Researcher: The surface this nanobody covers is a patch of helices and loops, mixing exposed hydrophobic side chains with charged ones, on an XRE family transcriptional regulator from Burkholderiales.

The target sequence is: MAKRASYRDHHRMQRVSGKRDDAGHLAAIGATVRARRLEFGVSQEALALLTGIDRSHMGRIERGQRNLTILNLIRIADALNISPSKLLKSSGL

The starting binder is: QVQLVESGGGLVQAGGSLRLSCAASGFTSGITMIGWYRQAPGKQRELVAAIYGLGRINYADFVKGRFTISRGNAKNTVYLQMNSLSVEDTAVYYCATFLKNSRTGENELYWGQGTQVTVSS

Predicted structure:
Amino acid sequence: MAKRASYRDHHRMQRVSGKRDDAGHLAAIGATVRARRLEFGVSQEALALLTGIDRSHMGRIERGQRNLTILNLIRIADALNISPSKLLKSSGL
Amino acid sequence: QVQLVESGGGLVQAGGSLRLSCAASGFTSGITMIGWYRQAPGKQRELVAAIYGLGRINYADFVKGRFTISRGNAKNTVYLQMNSLSVEDTAVYYCATFLKNSRTGENELYWGQGTQVTVSS
Repeated sequence: MAKRASYRDHHRMQRVSGKRDDAGHLAAIGATVRARRLEFGVSQEALALLTGIDRSHMGRIERGQRNLTILNLIRIADALNISPSKLLKSSGL
Repeated sequence: QVQLVESGGGLVQAGGSLRLSCAASGFTSGITMIGWYRQAPGKQRELVAAIYGLGRINYADFVKGRFTISRGNAKNTVYLQMNSLSVEDTAVYYCATFLKNSRTGENELYWGQGTQVTVSS
């Protein structure tokens, strides 16, 4: 029986697999990007123009709400005059 | 005062090539980026290619290997070699540089007046 049945329906067995882990890493990367951007003296809008990344995506990246591509991470690092490896290290990676 | 002067635009047949030039002058601090943007009628200005302060180059995805950004021997000139042009490349092309604003202390993009590129089928 029961199967488990039941264990099926999408109980709210909340395997938010990856989401909190993703949000944890993405939040750290986003905070690092924001901190470096402020230190570098550029607005979020200017950084978007500088990198070619959409302005709404840039805001989400800084808030940890977008899983950015590695290429966009590199573009951001280059635009902010920091190596991608240092940016990741500052993010706890 | 920072001045950016673009040249080299014009009318070209699809499949053809153009070389844009940008002469930059009047800056007193280090340039952290110099590059090219374009704007087609009714569309937002978008990055085409940039050279950043560490020498790294970024091309927009739509470039697909067709364009090459380079600096001239004099550091104040940047070029955009555009090959395999199509009608979708029709736009005003702007040279831009990223410099610190001495009044606010923040880095800002500065723009040239633009040069028209028109690709006919």

Modeller: Every structure here is a computed model, and every effect on binding is predicted from those models, not measured.

Researcher: Would Tyr52→Asn make the binder a stronger or weaker candidate? This CDR2 tyrosine hydrogen-bonds to the backbone of target Leu50 and rests against target Leu50, Asp78 and Ala79.

Modeller: Far weaker, the prediction suggests, and no reliable binding arrangement emerges. Asparagine is probably too short to span the two helices as the ring does.

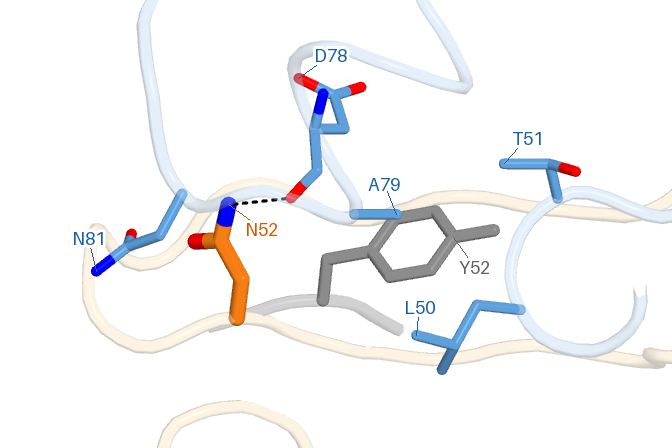
Tyr52→Asn, with the old side chain gray, the new one orange, and target Leu50, Thr51, Asp78, Ala79 and Asn81 blue. Here and below, any dashes link polar atoms that lie close in one sampled model; only those that persist from model to model count as bonds in the text.

Researcher: In CDR1, Met33 touches target Leu50; in CDR2, Asn58 hydrogen-bonds to the target's Arg75 and Thr51 backbone. Predict the effect of Met33→Phe/Asn58→Tyr on complex formation.

Modeller: It is predicted to be strongly disfavoured, with no dependable placement of the binder. Added bulk or lost hydrogen bonds could be responsible, but the two mutations cannot be separated.

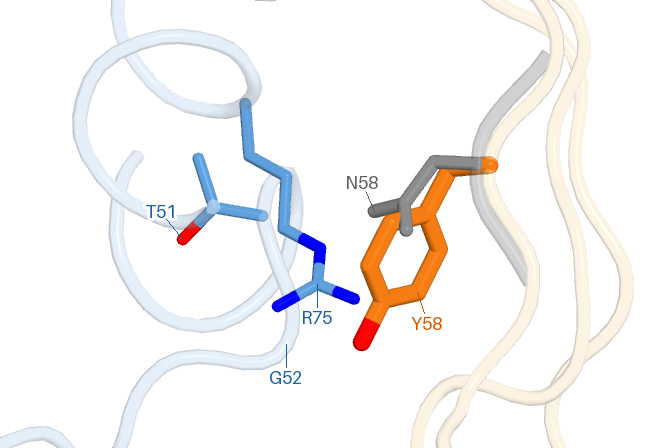
Asn58→Tyr, overlaid on the parent's pose, near target Thr51, Gly52 and Arg75.

Researcher: Is Phe98→Tyr/Asn107→Val, in CDR3, a gain or a loss? Phe98 lies against target Phe40, Val42 and Leu50. Asn107 hydrogen-bonds to the target backbone at Phe40 and Gly41 and touches target Val42.

Modeller: A predicted loss. Tyr98 meets target Ala46 and Leu50 but leaves Phe40 and Val42, while Val107 lacks the bond to target Phe40. Either change might loosen the hold on this stretch.

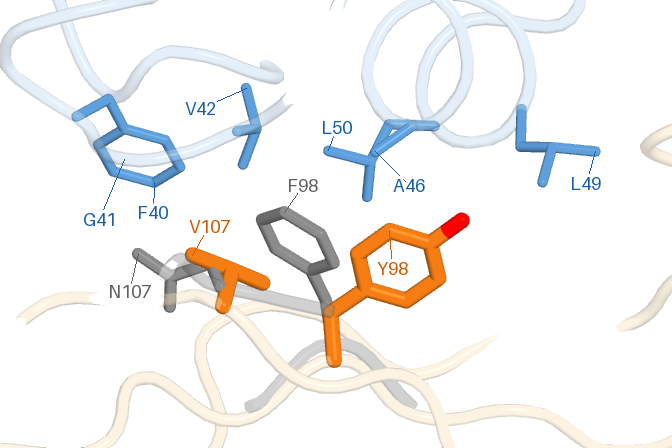
Phe98→Tyr/Asn107→Val among target Phe40, Gly41, Val42, Ala46 and Leu50.

Researcher: In CDR2, Leu54 only grazes target Asn81, and Arg56 forms a salt bridge with target Asp78. Would skipping Leu54→Arg/Arg56→Ser mean missing a better binder?

Modeller: Yes, it is predicted to bind better and becomes the parent sequence, the basis for subsequent mutations. Arg54 takes over the salt bridge and lies along target Asn81, Ile82 and Ser83, while Ser56 hydrogen-bonds to target Asp78. Together they seem to cover more surface while preserving the charge pairing.

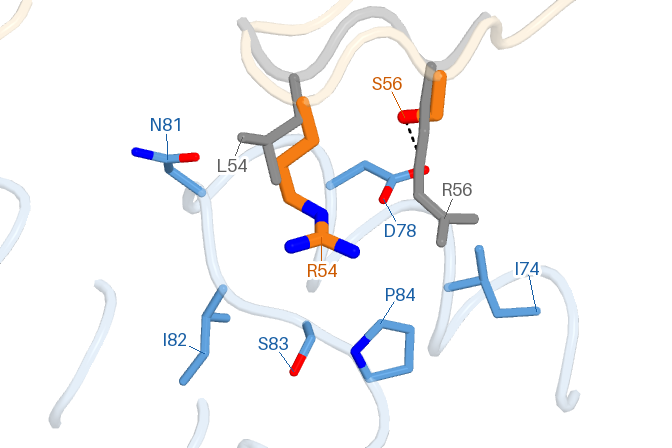
Leu54→Arg/Arg56→Ser beside target Asp78, Asn81, Ile82 and Ser83.

Researcher: Is Tyr52→Ser/Asn107→Pro a stronger or weaker candidate? Both existing residues bond to the target backbone, the tyrosine at Leu50 and the asparagine at Phe40 and Gly41.

Modeller: Much weaker, by prediction, without a convincing complex. Serine cannot fill the ring's space, and proline has no backbone NH to donate, so both are plausible causes.

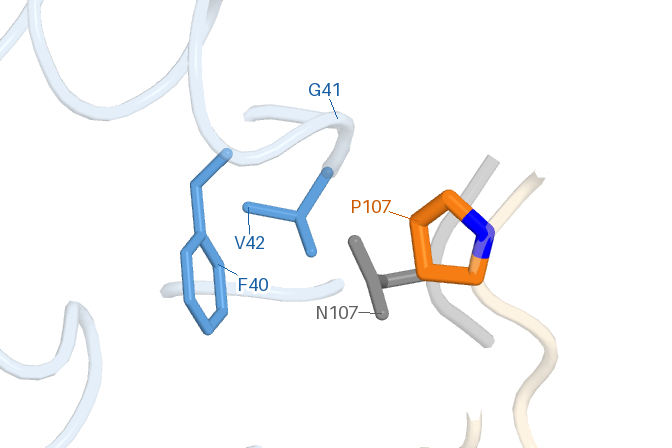
Asn107→Pro, overlaid on the parent's pose, near target Phe40, Gly41 and Val42.

Researcher: What does Ser56→Gly/Asn107→His do to complex formation? Ser56 bonds to target Asp78, and Asn107 still has those backbone bonds.

Modeller: Complex formation is predicted to be favoured, making this the parent sequence. Gly56 hardly reaches target Asp78, while His107 preserves the backbone bonds and also leans on target Phe40. That ring contact may outweigh the lost serine bond, though this trial isolates neither mutation.

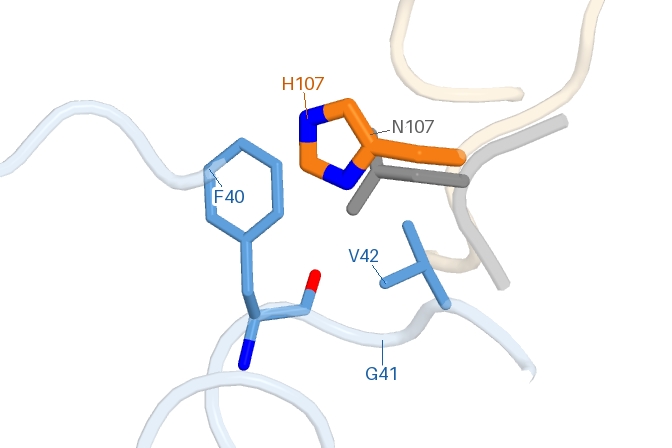
Asn107→His beside target Phe40, Gly41 and Val42.

Researcher: Tyr52→Asn/Phe98→Lys replaces the rings that share target Leu50, one also covering target Asp78 and Ala79, the other Phe40 and Val42. Gain or loss?

Modeller: A large predicted loss, leaving the binding geometry uncertain. Asn52 is already poor alone, and putting lysine's charge on a hydrophobic patch probably adds a penalty.

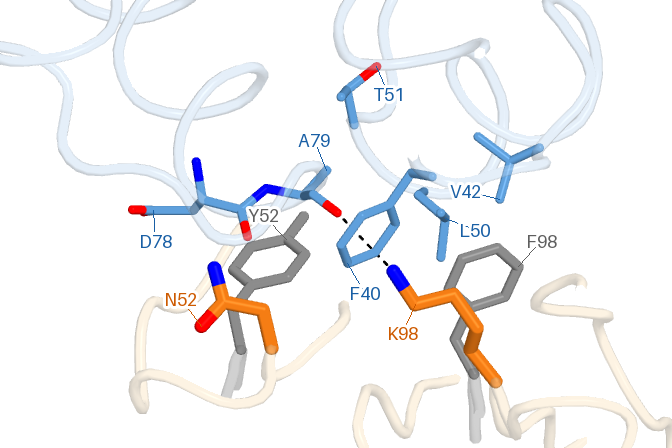
Tyr52→Asn/Phe98→Lys with target Phe40, Val42, Leu50, Asp78 and Ala79.

Researcher: Arg54 now rests along target Asn81, Ile82 and Ser83. If I drop Arg54→Asp from the panel, do I miss a better binder?

Modeller: No, drop it; predicted binding falls sharply, and no trustworthy pose results. Aspartate lacks arginine's reach, and its negative charge is likely repelled by nearby target Asp78.

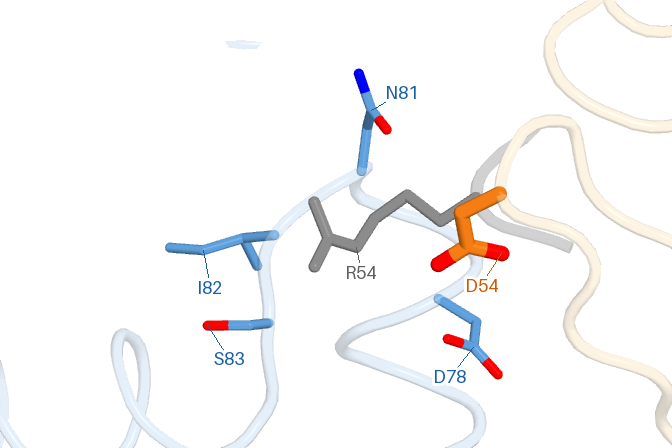
Arg54→Asp, overlaid on the parent's pose, near target Asp78, Asn81, Ile82 and Ser83.

Researcher: Would Tyr52→Phe/Leu109→Asp be stronger or weaker? Tyr52 has its bond to target Leu50, and Leu109, in CDR3, touches target Leu49.

Modeller: It is expected to be far weaker, and the binder cannot be placed with confidence. Phenylalanine lacks the bonding hydroxyl, and aspartate would bring charge against a leucine; this pair alone cannot show which matters.

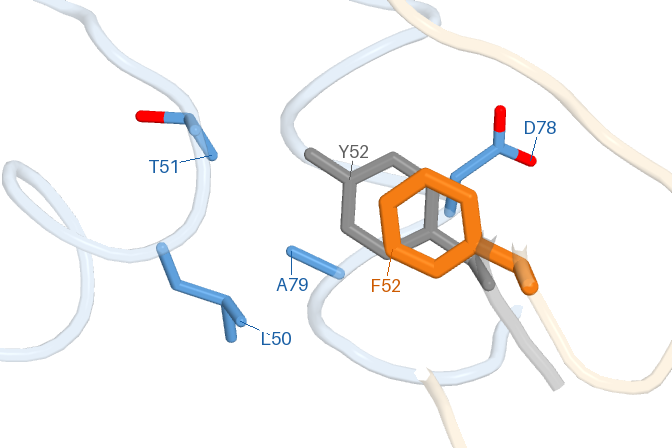
Tyr52→Phe, overlaid on the parent's pose, near target Leu50, Thr51, Asp78 and Ala79.

Researcher: Predict the outcome of Tyr52→Phe/Glu106→Met, which changes that same tyrosine along with a CDR3 glutamate touching target Gly41.

Modeller: Complex formation is predicted to be about unaffected, so the parent sequence stays. Phe52 retains the ring contacts, Met106 spreads over target Gly41, Val42 and Ser43, and binder Trp111 leaves target Leu49. Unless methionine compensates, the hydroxyl seems dispensable here, which points to Asp109 as the previous trial's main problem.

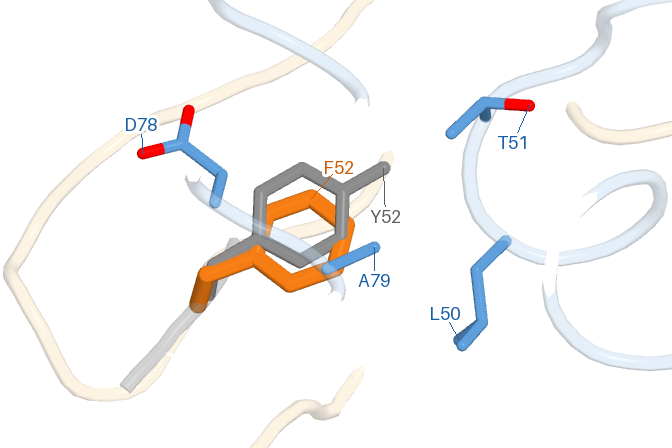
Tyr52→Phe beside target Leu50, Thr51, Asp78 and Ala79.

Researcher: Is Arg54→Lys/Phe98→Tyr a gain or a loss, in your view? Arg54 covers target Asn81 through Ser83, and Phe98 covers target Phe40, Val42 and Leu50.

Modeller: A heavy loss, as modelled. Lys54 merely brushes target Asn81, and Tyr98 again misses target Phe40. Binder His107 loses its bond to target Gly41, although binder Tyr59 gains a backbone bond to target Arg75. Even conservative mutations appear to disturb the fit, with the blame unresolved between them.

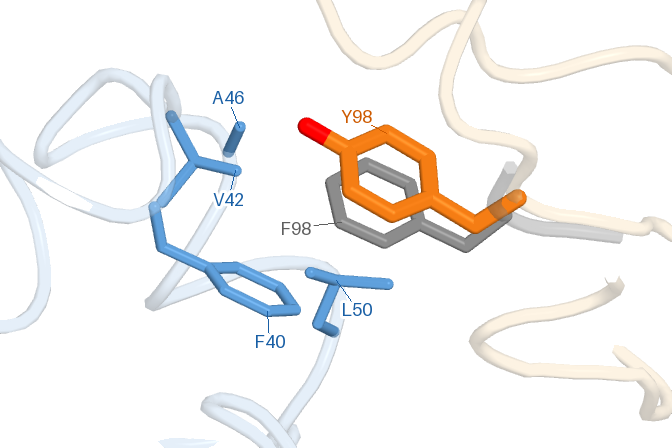
Phe98→Tyr among target Phe40, Val42, Ala46 and Leu50.

Researcher: His107 leans on target Phe40 and bonds to the backbone there and at Gly41. Would leaving out His107→Ser cost me a better binder?

Modeller: No, predicted binding is about the same, and the parent sequence keeps histidine. Ser107 makes only a hydrogen bond to the backbone of target Gly41. A polar link to this loop may suffice, which casts doubt on the importance of the histidine's ring contact.

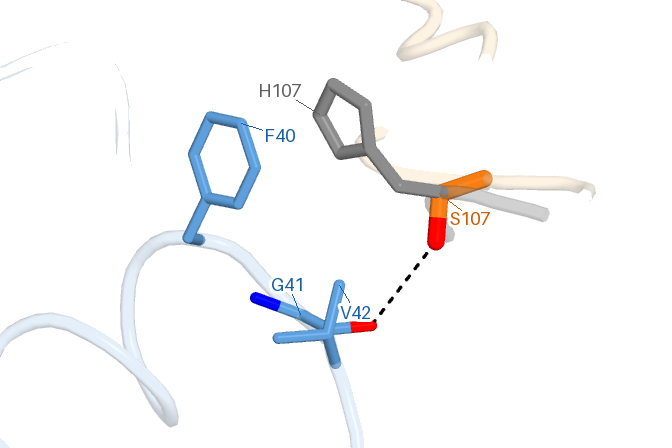
His107→Ser beside target Phe40, Gly41 and Val42.

Researcher: Does Tyr52→Lys, replacing the ring against target Leu50, Asp78 and Ala79, give a stronger or weaker candidate?

Modeller: A far weaker one is predicted, with no well-defined complex. Lysine could in principle pair with target Asp78, but a flexible, charged chain apparently cannot substitute for a flat ring.

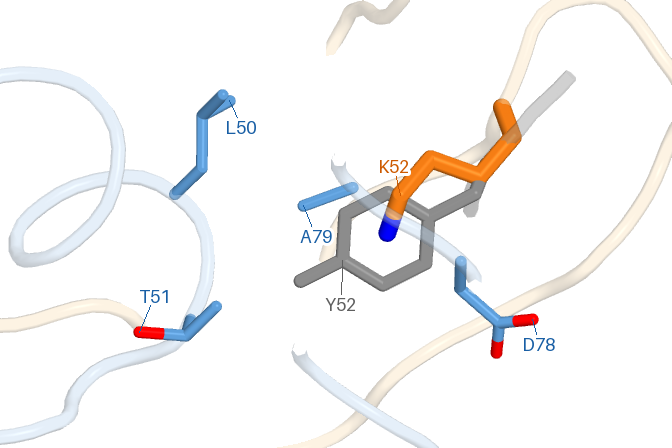
Tyr52→Lys with target Leu50, Thr51, Asp78 and Ala79.

Researcher: Glu106 sits against target Gly41. How does Glu106→Lys affect complex formation?

Modeller: It is predicted to be favoured, and this becomes the parent sequence. Lys106 only skims target Leu38, Phe40 and Gly41. Binder His107 now bonds to target Phe40 through its own backbone, while binder Thr32 and Met33 ease away from target Phe40 and Leu50, respectively. These contacts do not readily explain the gain.

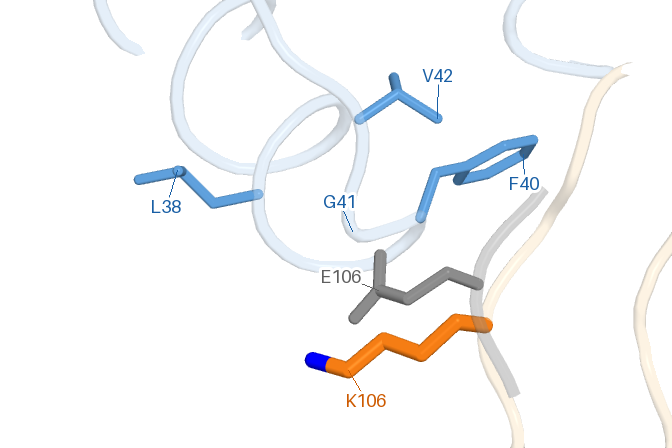
Glu106→Lys near target Leu38, Phe40, Gly41 and Val42.

Researcher: Met33 now just brushes target Leu50, and Leu109 lightly touches target Leu49 and Leu50. Is Met33→Tyr/Leu109→Met a gain or a loss?

Modeller: A large computed loss. Tyr33 settles on target Leu50 and Met109 on target Leu49, but binder Phe98 loses target Phe40, and binder His107 reverts to its earlier bonding. The extra ring may displace CDR3, though neither mutation is tested alone.

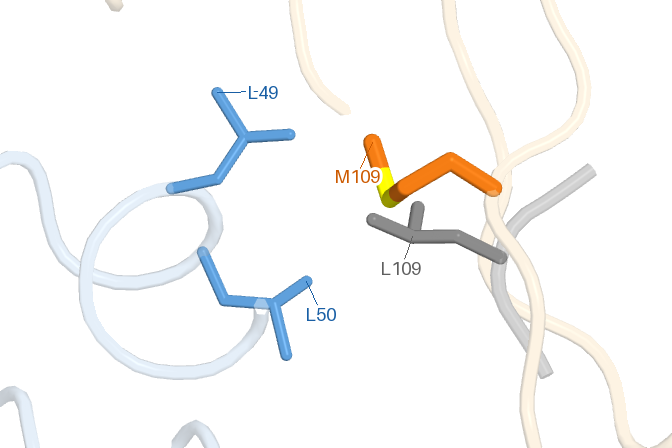
Leu109→Met beside target Leu49 and Leu50.

Researcher: Leu109→Phe changes only that lightly touching leucine. Would I miss a better binder by dropping it?

Modeller: No, it is expected to bind about equally, so the parent sequence stands. Phe109 contacts target Ala46, Leu49 and Leu50, and binder Met33 and Tyr52 close onto target Leu50. The position seems to tolerate a larger hydrophobic group without rewarding it.

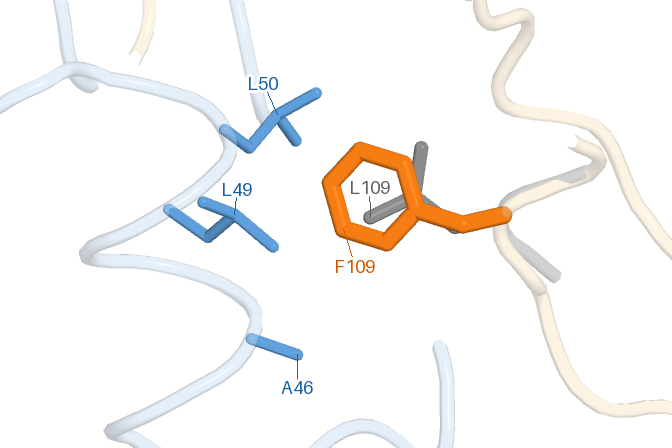
Leu109→Phe beside target Ala46, Leu49 and Leu50.

Researcher: Is Tyr52→Phe/Gly56→Asn stronger or weaker? Tyr52 bonds to target Leu50 and rests on target Asp78 and Ala79, while Gly56 scarcely meets that aspartate.

Modeller: Weaker, according to the prediction. Phe52 keeps the ring contacts without the bond, Asn56 hydrogen-bonds to target Asp78, and binder Arg54 regains its salt bridge. The added contacts do not explain the decline; losing the hydroxyl or glycine's backbone freedom might.

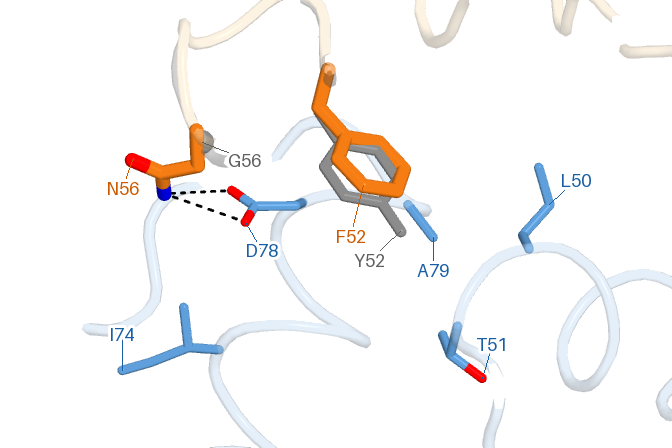
Tyr52→Phe/Gly56→Asn among target Leu50, Thr51, Ile74, Asp78 and Ala79.

Researcher: Which design comes out best overall?

Modeller: The one carrying Leu54→Arg/Arg56→Gly/Glu106→Lys/Asn107→His. It is predicted to bind far better than the start, with a confidently modelled interface.

Its sequence is: QVQLVESGGGLVQAGGSLRLSCAASGFTSGITMIGWYRQAPGKQRELVAAIYGRGGINYADFVKGRFTISRGNAKNTVYLQMNSLSVEDTAVYYCATFLKNSRTGKHELYWGQGTQVTVSS

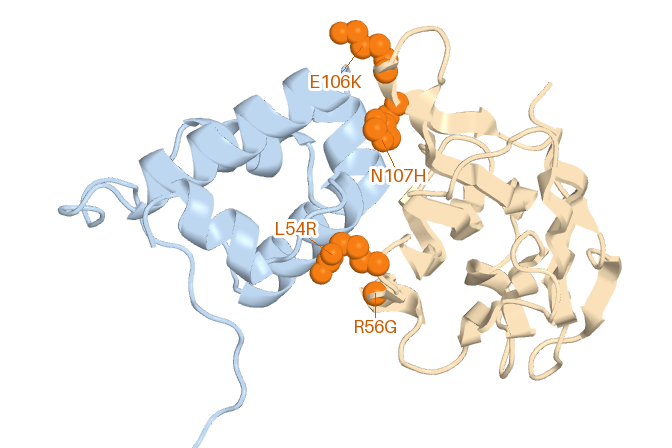
The final complex, with the target pale blue, the binder pale orange, and side chains that differ from the start as orange spheres.

Researcher: So what does this target want from a binder?

Modeller: The predictions favour aromatic rings on either side of target Leu50: binder Tyr52 reaching target Asp78 and Ala79, and binder Phe98 reaching target Phe40 and Val42. Phenylalanine at 52 is tolerated in one pairing only. They also favour a long, positive arginine at 54 along target Asn81 to Ser83, accompanied by glycine at 56. In CDR3, they prefer lysine to glutamate at 106, and accept histidine or serine at 107, bonding to the target backbone. Leucine or phenylalanine suits 109.

Binder Asn58 supplies hydrogen bonds to target Thr51 and Arg75. In the framework, Tyr37 and Trp111 meet target Leu49, and Leu47 meets target Gly52, though no trial tests their importance.

The predictions argue most clearly against short polar or charged side chains at binder position 52 and aspartate at 54. On the weaker evidence of paired mutations, they also discourage aromatic rings at 33, tyrosine or lysine at 98, valine or proline at 107, and aspartate at 109. Extra contacts alone do not ensure better predicted binding.